Student: The target is human microfibril-associated glycoprotein 4: VSGIRGDALERFCLQQPLDCDDIYAQGYQSDGVYLIYPSGPSVPVPVFCDMTTEGGKWTVFQKRFNGSVSFFRGWNDYKLGFGRADGEYWLGLQNMHLLTLKQKYELRVDLEDFENNTAYAKYADFSISPNAVSAEEDGYTLFVAGFEDGGAGDSLSYHSGQKFSTFDRDQDLFVQNCAALSSGAFWFRSCHFANLNGFYLGGSHLSYANGINWAQWKGFYYSLKRTEMKIRRA

The starting binder is: MTRERKEAYNKDYMKFWNKNKDKGVDDVTEEDKEELRKILKKHGLDQYEPEPFMPEGLLFFKYYPK

In silico complex, binder last:
Amino acid sequence: VSGIRGDALERFCLQQPLDCDDIYAQGYQSDGVYLIYPSGPSVPVPVFCDMTTEGGKWTVFQKRFNGSVSFFRGWNDYKLGFGRADGEYWLGLQNMHLLTLKQKYELRVDLEDFENNTAYAKYADFSISPNAVSAEEDGYTLFVAGFEDGGAGDSLSYHSGQKFSTFDRDQDLFVQNCAALSSGAFWFRSCHFANLNGFYLGGSHLSYANGINWAQWKGFYYSLKRTEMKIRRA
Amino acid sequence: MTRERKEAYNKDYMKFWNKNKDKGVDDVTEEDKEELRKILKKHGLDQYEPEPFMPEGLLFFKYYPK
């Protein structure tokens, strides 16, 4: 035990990285899929690490780019995660909660339209149910603050303080089921300005606000080509 | 609406939804709609008329002003 000092403790921590910051610290500086340990020892979770954008170290928790994975899914899928880290995926609300319980994070949202224009939004503070004994009973409540405009405008601060909703667990503040109306799942209020888990409708659409929408950038009638929601230690 | 009002409404609505969620739009009867109208009235939402719709195979209702 006395021979286990900062060096040995450092090696132990690097054997079970918490997030992509730890992966980067291990010397892995390429974009790709890595194993992280949000729940602690021996519970690996595959994640996509963006090691390129703005200096890298981003743990991606949501990716859309071709519509191959259905995002109109129920509570259990959003709690635990779905899809594959090398494709379209959602990391899982419980994993996100555990990360934000253990470290302080900033959020970046990267958006791309079908004309290859890009924009982003950043939030200096991001957490999920930080003060809850049971995050699931708290509804995996979103907290974001400190908006920085990367051309996308702010479609997410509206959602701060809201519980997460799926079609089978309606926790929004609207008279109707926002998840059903918006064809997805999100921290809905009445209902959204951001609907990044909506239907992959491939650009302009006639249906109201049920695509992959970021209202302050492309409005409620345009479904985006690519989205990534990602966090980094702040 | 307040979170308290939403939760009270959801208790009644979820019973109704679980009973009906596997129906098609054409299988929704006027009796089914009237049951939902009574729930809406109980919770101060009777200014709305319910209309069924099916995003990806489950029955839900949109609410339109009367």

Tutor: All structures and binding effects here are computed predictions, not experimental findings.

Student: Is the Y9→L candidate a stronger or weaker binder than the starting design, our first reference?

Tutor: Stronger, by prediction, so it becomes the reference. Binder position 9, in the first helix, only grazes target V175 as either tyrosine or leucine, and binder Y48 loses its packing against V175. A smaller hydrophobic side chain may fit more easily here, but the contacts don't explain the gain.

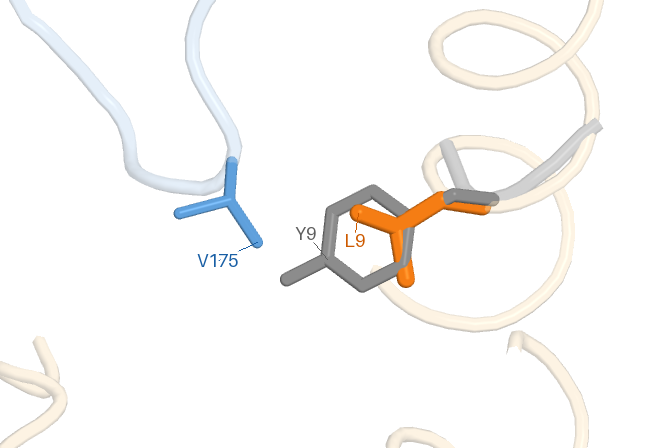
Y9→L beside target V175, with the old side chain in gray, the new one in orange and the target's residues in blue. In every panel, a dashed line is a polar contact in that particular model; the text follows the consensus of the predictions, so the two can differ.

Student: Does the binder bind better with R3→I + E56→D + Y63→H?

Tutor: No, it is predicted to bind far worse, and it has no reliable placement on the target. In the reference, binder R3 lies against target K163 and L173 and hydrogen-bonds to the Q171 backbone. Binder E56 rests on target F72 and F199, and binder Y63 on target V175 and Q176. Shorter side chains could weaken any of these contacts, so the blame can't be divided.

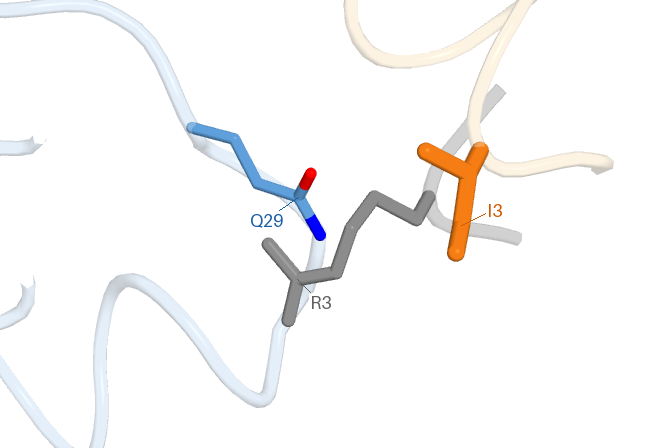
R3→I near target Q29, with the old binder laid onto the new pose.

Student: What is your best estimate: does N20→L strengthen, weaken or preserve binding?

Tutor: It weakens it slightly, by this estimate, so the reference stays. Neither side chain at this first-helix position keeps a lasting contact with the target, which leaves the small loss unexplained.

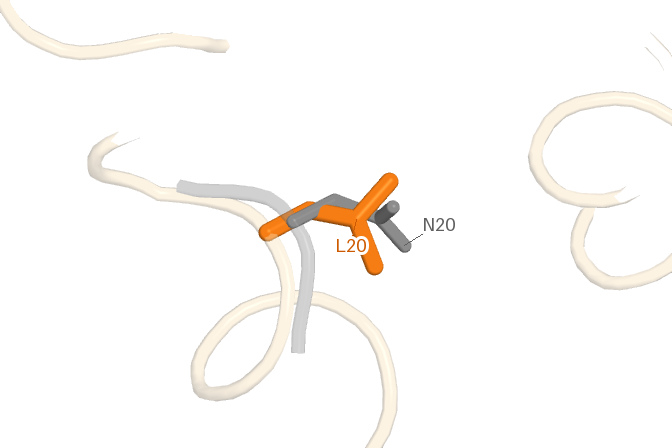
N20→L, with no target residue close enough to be drawn.

Student: Where does M14→H + F53→M + K62→M stand relative to the reference?

Tutor: Far behind in predicted binding, with no dependable bound structure. In the reference, binder M14 just brushes target D168. Binder F53, on the first strand, covers target A180 and L181, and binder K62, on the second, also leans on L181. Two edits thus alter the cover of one small hydrophobic patch, a plausible but unproven cause.

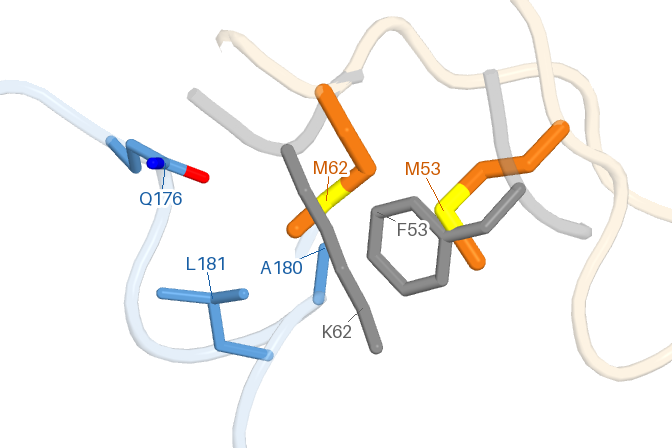
K62→M and F53→M with target Q176, A180 and L181.

Student: Does P55→Y push affinity up or down?

Tutor: Down, and by a lot, in the prediction. Binder P55, on the first strand, sits against target F72 and A180. Tyrosine keeps F72 and trades A180 for packing and a hydrogen bond with target S183, while binder K6 gains contact with target F174. However, binder F53 comes off target A180 and L181, and binder E56 off target F199. The bulky ring probably displaces its neighbours, costing more than the new contacts return.

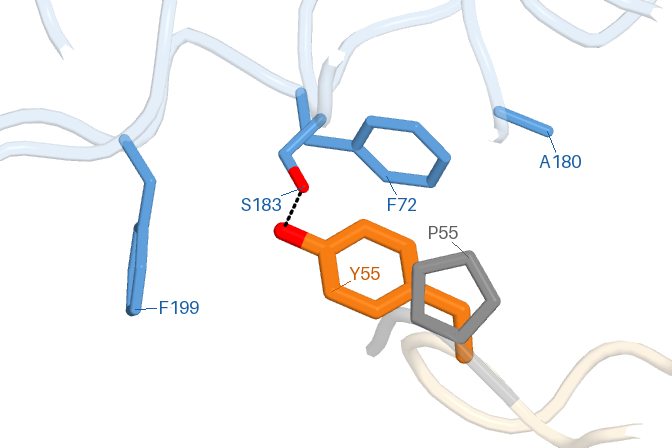
P55→Y among target F72, A180, S183 and F199.

Student: Is L9→I + F53→I + K62→T stronger or weaker than the reference?

Tutor: Much weaker, as modelled, and its position on the target is uncertain. Binder L9 has only a glancing contact with target V175 to lose, but binder F53 and K62 both lie on target L181 in the reference. Isoleucine and threonine are shorter and branch near the backbone, so they may fail to reach it. No edit is isolated here.

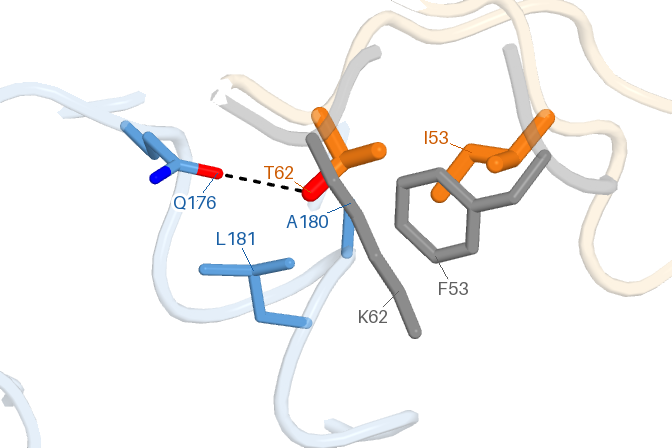
K62→T and F53→I with target Q176, A180 and L181.

Student: Does the binder bind better with K33→Y + M54→E + Y63→L?

Tutor: No, the predicted binding is far worse, and no trustworthy complex emerges. Binder K33, in the second helix, and M54, on the first strand, have no regular target partner. Only binder Y63 does, lying on target V175 and Q176 with a backbone hydrogen bond to Q176. That doesn't make it the cause, since the other edits could affect the binder's fold or charge.

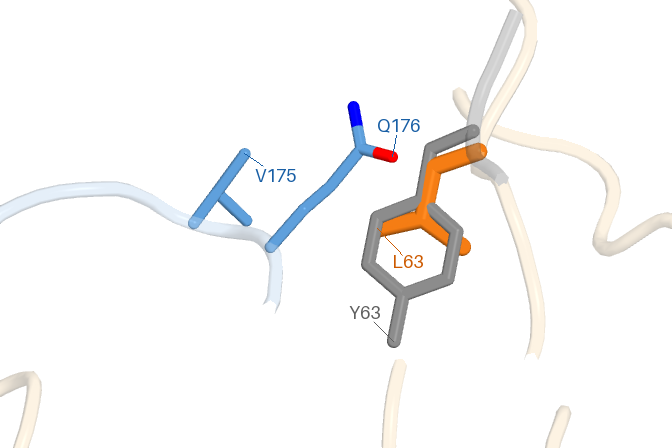
Y63→L beside target V175 and Q176.

Student: Would you estimate that E56→Y + F60→M + K62→H strengthens, weakens or preserves binding?

Tutor: It weakens it greatly, by this estimate, leaving the binder without a clear docking position. In the reference, binder E56 meets target F72 and F199, binder F60 meets target F167 and A180, and binder K62 meets target L181. Changing all three may spoil the fit across this hydrophobic surface, though their shares are unknown.

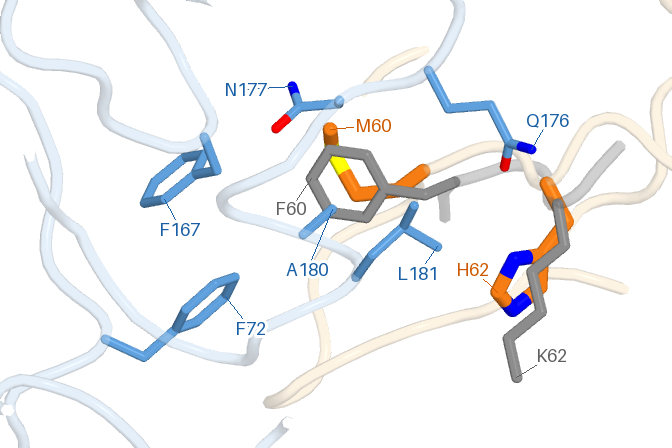
F60→M and K62→H with target F72, F167, Q176, N177, A180 and L181.

Student: Where does F53→M alone stand relative to the reference?

Tutor: Behind it, in predicted binding. Methionine still touches target A180 and L181, and binder M1 and K6 even gain packing on target F174. My inference is that a flat, rigid ring covers this helical patch better than a flexible chain does. This edit may also account for part of the loss with M14→H + F53→M + K62→M.

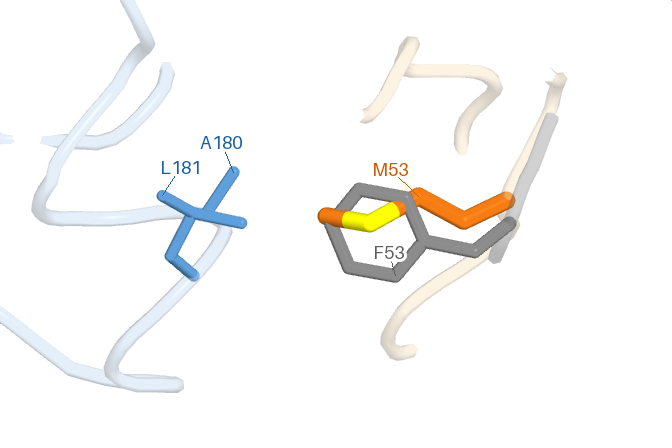
F53→M against target A180 and L181.

Student: Does P55→K + K62→R + Y63→L move affinity up or down?

Tutor: Up, by prediction, and all three edits enter the reference. Binder K55 keeps proline's contact with target F72, reaches S183 and F199, and hydrogen-bonds to S183 and the A180 backbone. Lysine's slender hydrocarbon stem and polar tip may suit a site where tyrosine seems too bulky.

Binder R62 only skims target Q176 and L181, and binder F53 loses target A180. Binder L63 keeps tyrosine's packing on target V175 and Q176 and its backbone hydrogen bond, so leucine is tolerated there. The new hydrogen bonds are at position 55, but the credit belongs to the set.

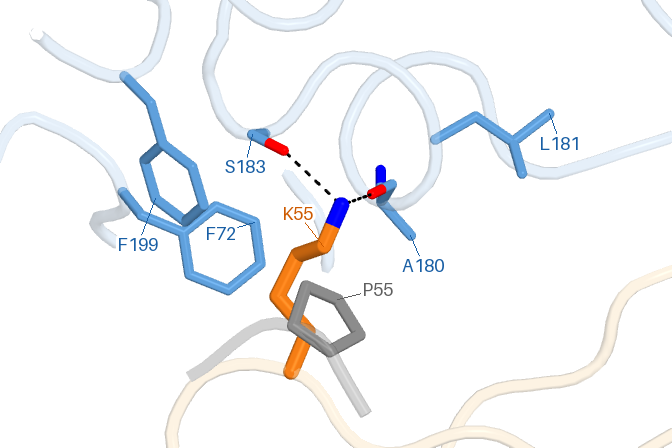
P55→K among target F72, A180, L181, S183 and F199.

Student: Is L9→S + E56→D + Y64→I a stronger or weaker binder than this reference?

Tutor: Far weaker, as computed, with no convincing bound arrangement. In the reference, binder L9 scarcely meets target V175, and binder Y64 has no stable target contact. Binder E56, in the loop between the strands, lies on target F72 and F199. Aspartate keeps the charge but has one less methylene to offer those rings. E56→D now appears in two large losses, though both include other edits.

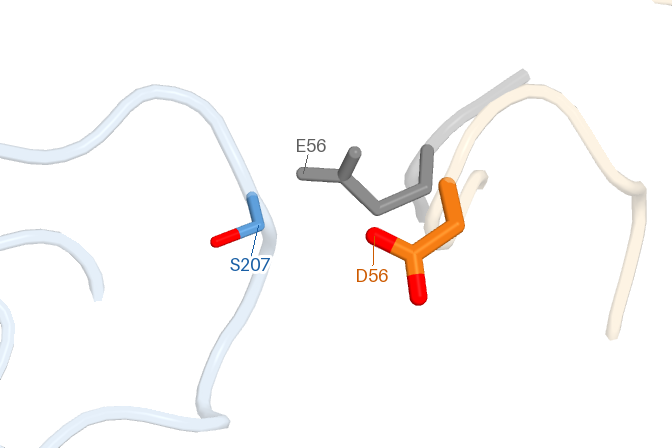
E56→D near target S207, with the old binder laid onto the new pose.

Student: Does the binder bind better with W17→Y + K55→I + F60→M?

Tutor: No, far worse, according to the prediction. Binder W17, in the first helix, rests on target F167 and D168, whereas tyrosine holds neither. Binder F60 spans target F72, F167 and A180, whereas methionine keeps only A180. Binder I55 retains lysine's packing without its hydrogen bonds.

Elsewhere, binder F53 shifts from target L181 to A180, and binder R3 loses a hydrogen bond to target Q162. Binder E56 gains one to target S70, and binder L58 picks up target F72. Taking two aromatic partners away from target F167 looks costly, but this candidate alone can't separate the edits.

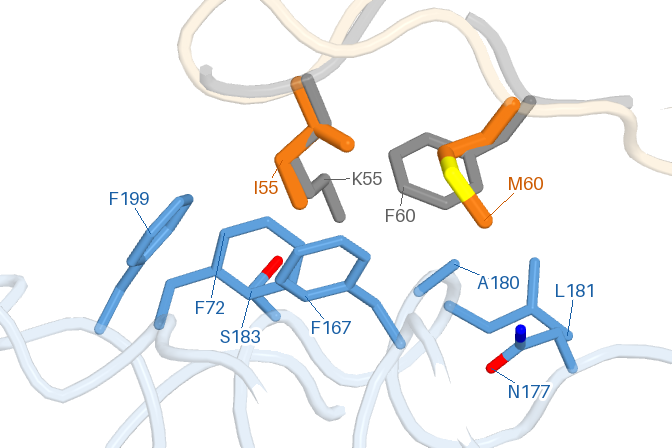
K55→I and F60→M with target residues including F72, F167, A180, S183 and F199.

Student: By your estimate, does R3→I + N10→K + L58→V strengthen, weaken or preserve binding?

Tutor: It weakens it sharply, by this estimate, and the binder can't be placed with confidence. In the reference, binder R3 hydrogen-bonds to target Q162 and the Q171 backbone, which an isoleucine side chain cannot do. Binder N10 bonds to the backbone of target D170, so lysine may lack the geometry despite its complementary charge. Valine may fall short of target F167, which binder L58 reaches. Any of these could contribute.

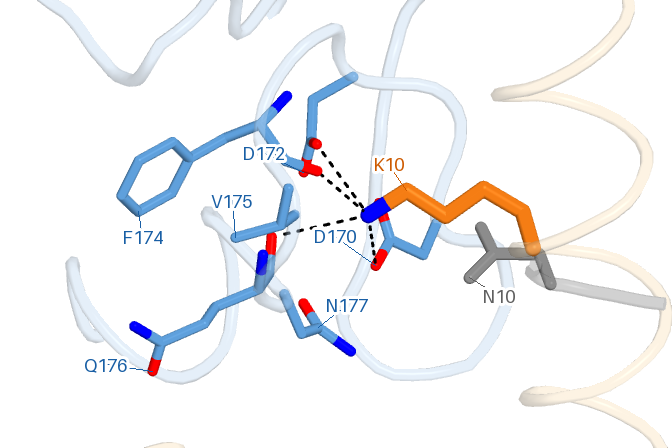
N10→K with target D170, D172 and F174 through N177.

Student: Where does M1→V stand relative to the reference?

Tutor: About level in predicted binding, so the reference keeps M1. Both residues make a backbone-to-backbone hydrogen bond with target L173, which may be why the side chain matters little. Binder positions 1 and 63 lose their packing on target V175, while binder L9 gains it.

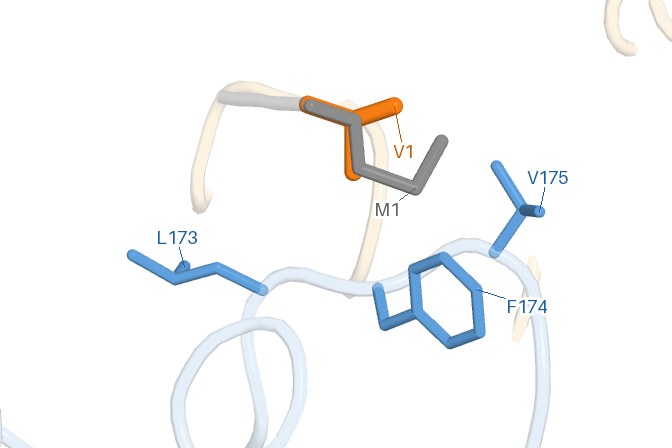
M1→V beside target L173, F174 and V175.

Student: Does K55→I by itself push affinity up or down?

Tutor: Up, in the prediction, so I55 joins the reference. Isoleucine gives up lysine's hydrogen bonds and its contacts with target S183 and F199, and nestles against target F72 and A180. A compact hydrophobic residue that favors strands may fit better, and it avoids the cost of taking water away from a charge. This result also points to W17→Y, F60→M or both as the trouble when they accompany K55→I.

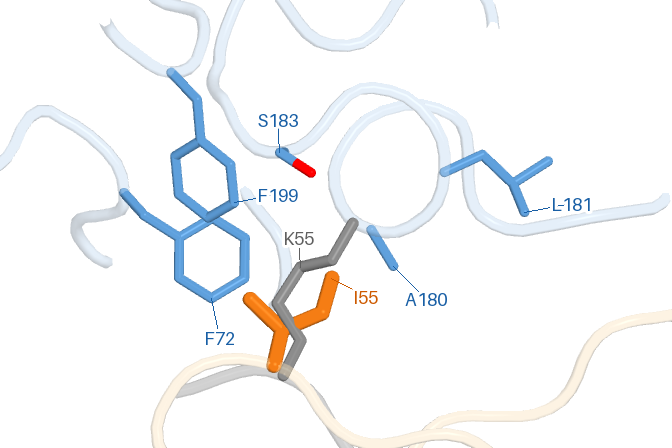
K55→I among target F72, A180, L181, S183 and F199.

Student: Is the F60→V candidate stronger or weaker than the reference?

Tutor: Far weaker, by prediction, with no credible placement left. From the second strand, binder F60 bridges target F72, F167 and A180. Valine is also hydrophobic and suits a strand, but it is probably too small to span them. As a single edit, this is direct support for keeping the ring.

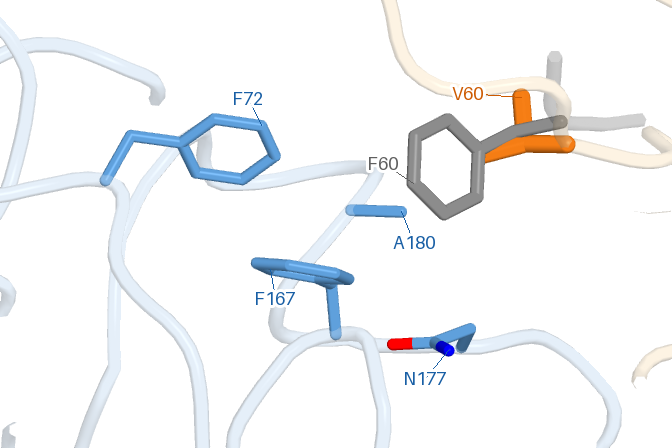
F60→V with target F72, F167, N177 and A180.

Student: Does the binder bind better with M54→K + L63→Y + Y64→F?

Tutor: Yes, slightly better, as modelled, and this candidate becomes the reference. The restored binder Y63 lies on target V175 and Q176 and keeps the backbone hydrogen bond to Q176, just as leucine does. Binder positions 54 and 64 have no persistent target contact before or after, so the contacts don't account for the small gain.

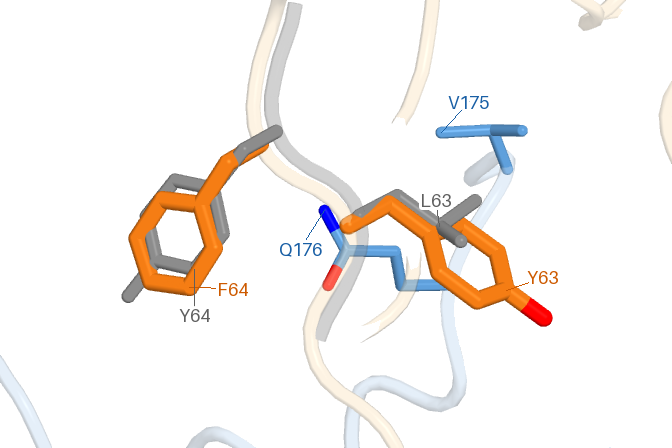
L63→Y and Y64→F with target V175 and Q176.

Student: Which design is best overall?

Tutor: That latest reference, which is predicted to bind far better than the start and has a confidently modelled interface. It carries Y9→L + M54→K + P55→I + K62→R + Y64→F, and its sequence is: MTRERKEALNKDYMKFWNKNKDKGVDDVTEEDKEELRKILKKHGLDQYEPEPFKIEGLLFFRYFPK

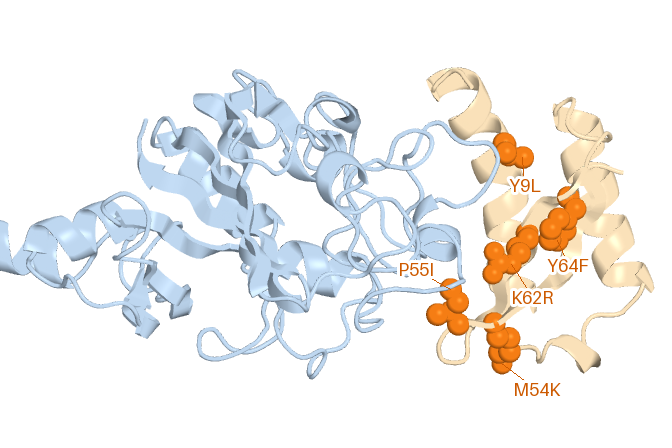
The whole final complex, with the target in pale blue, the binder in pale orange and the side chains that differ from the start as orange spheres.

Student: So what does this target want from a binder?

Tutor: The predictions favor close hydrophobic cover of target F72, F167, A180 and L181. Single edits support phenylalanine at binder positions 53 and 60 and isoleucine at 55, plus leucine over tyrosine at the peripheral position 9. Binder W17 and L58 on target F167, and binder E56 on target F72, also look worth keeping, though that evidence comes from combined edits.

The favored designs also hold a target loop through polar contacts. Binder R3 and N10 hydrogen-bond to its backbone, and binder K6, never edited, forms salt bridges with target D170 and D172. Binder positions 1 and 63 bond through their own backbones and allow some choice: methionine or valine at 1, tyrosine or leucine at 63.

The predictions argue against a bulky ring at binder position 55, against smaller or more flexible replacements for the aromatic residues at the interface, and against adding a hydrogen bond at the expense of neighbouring packing.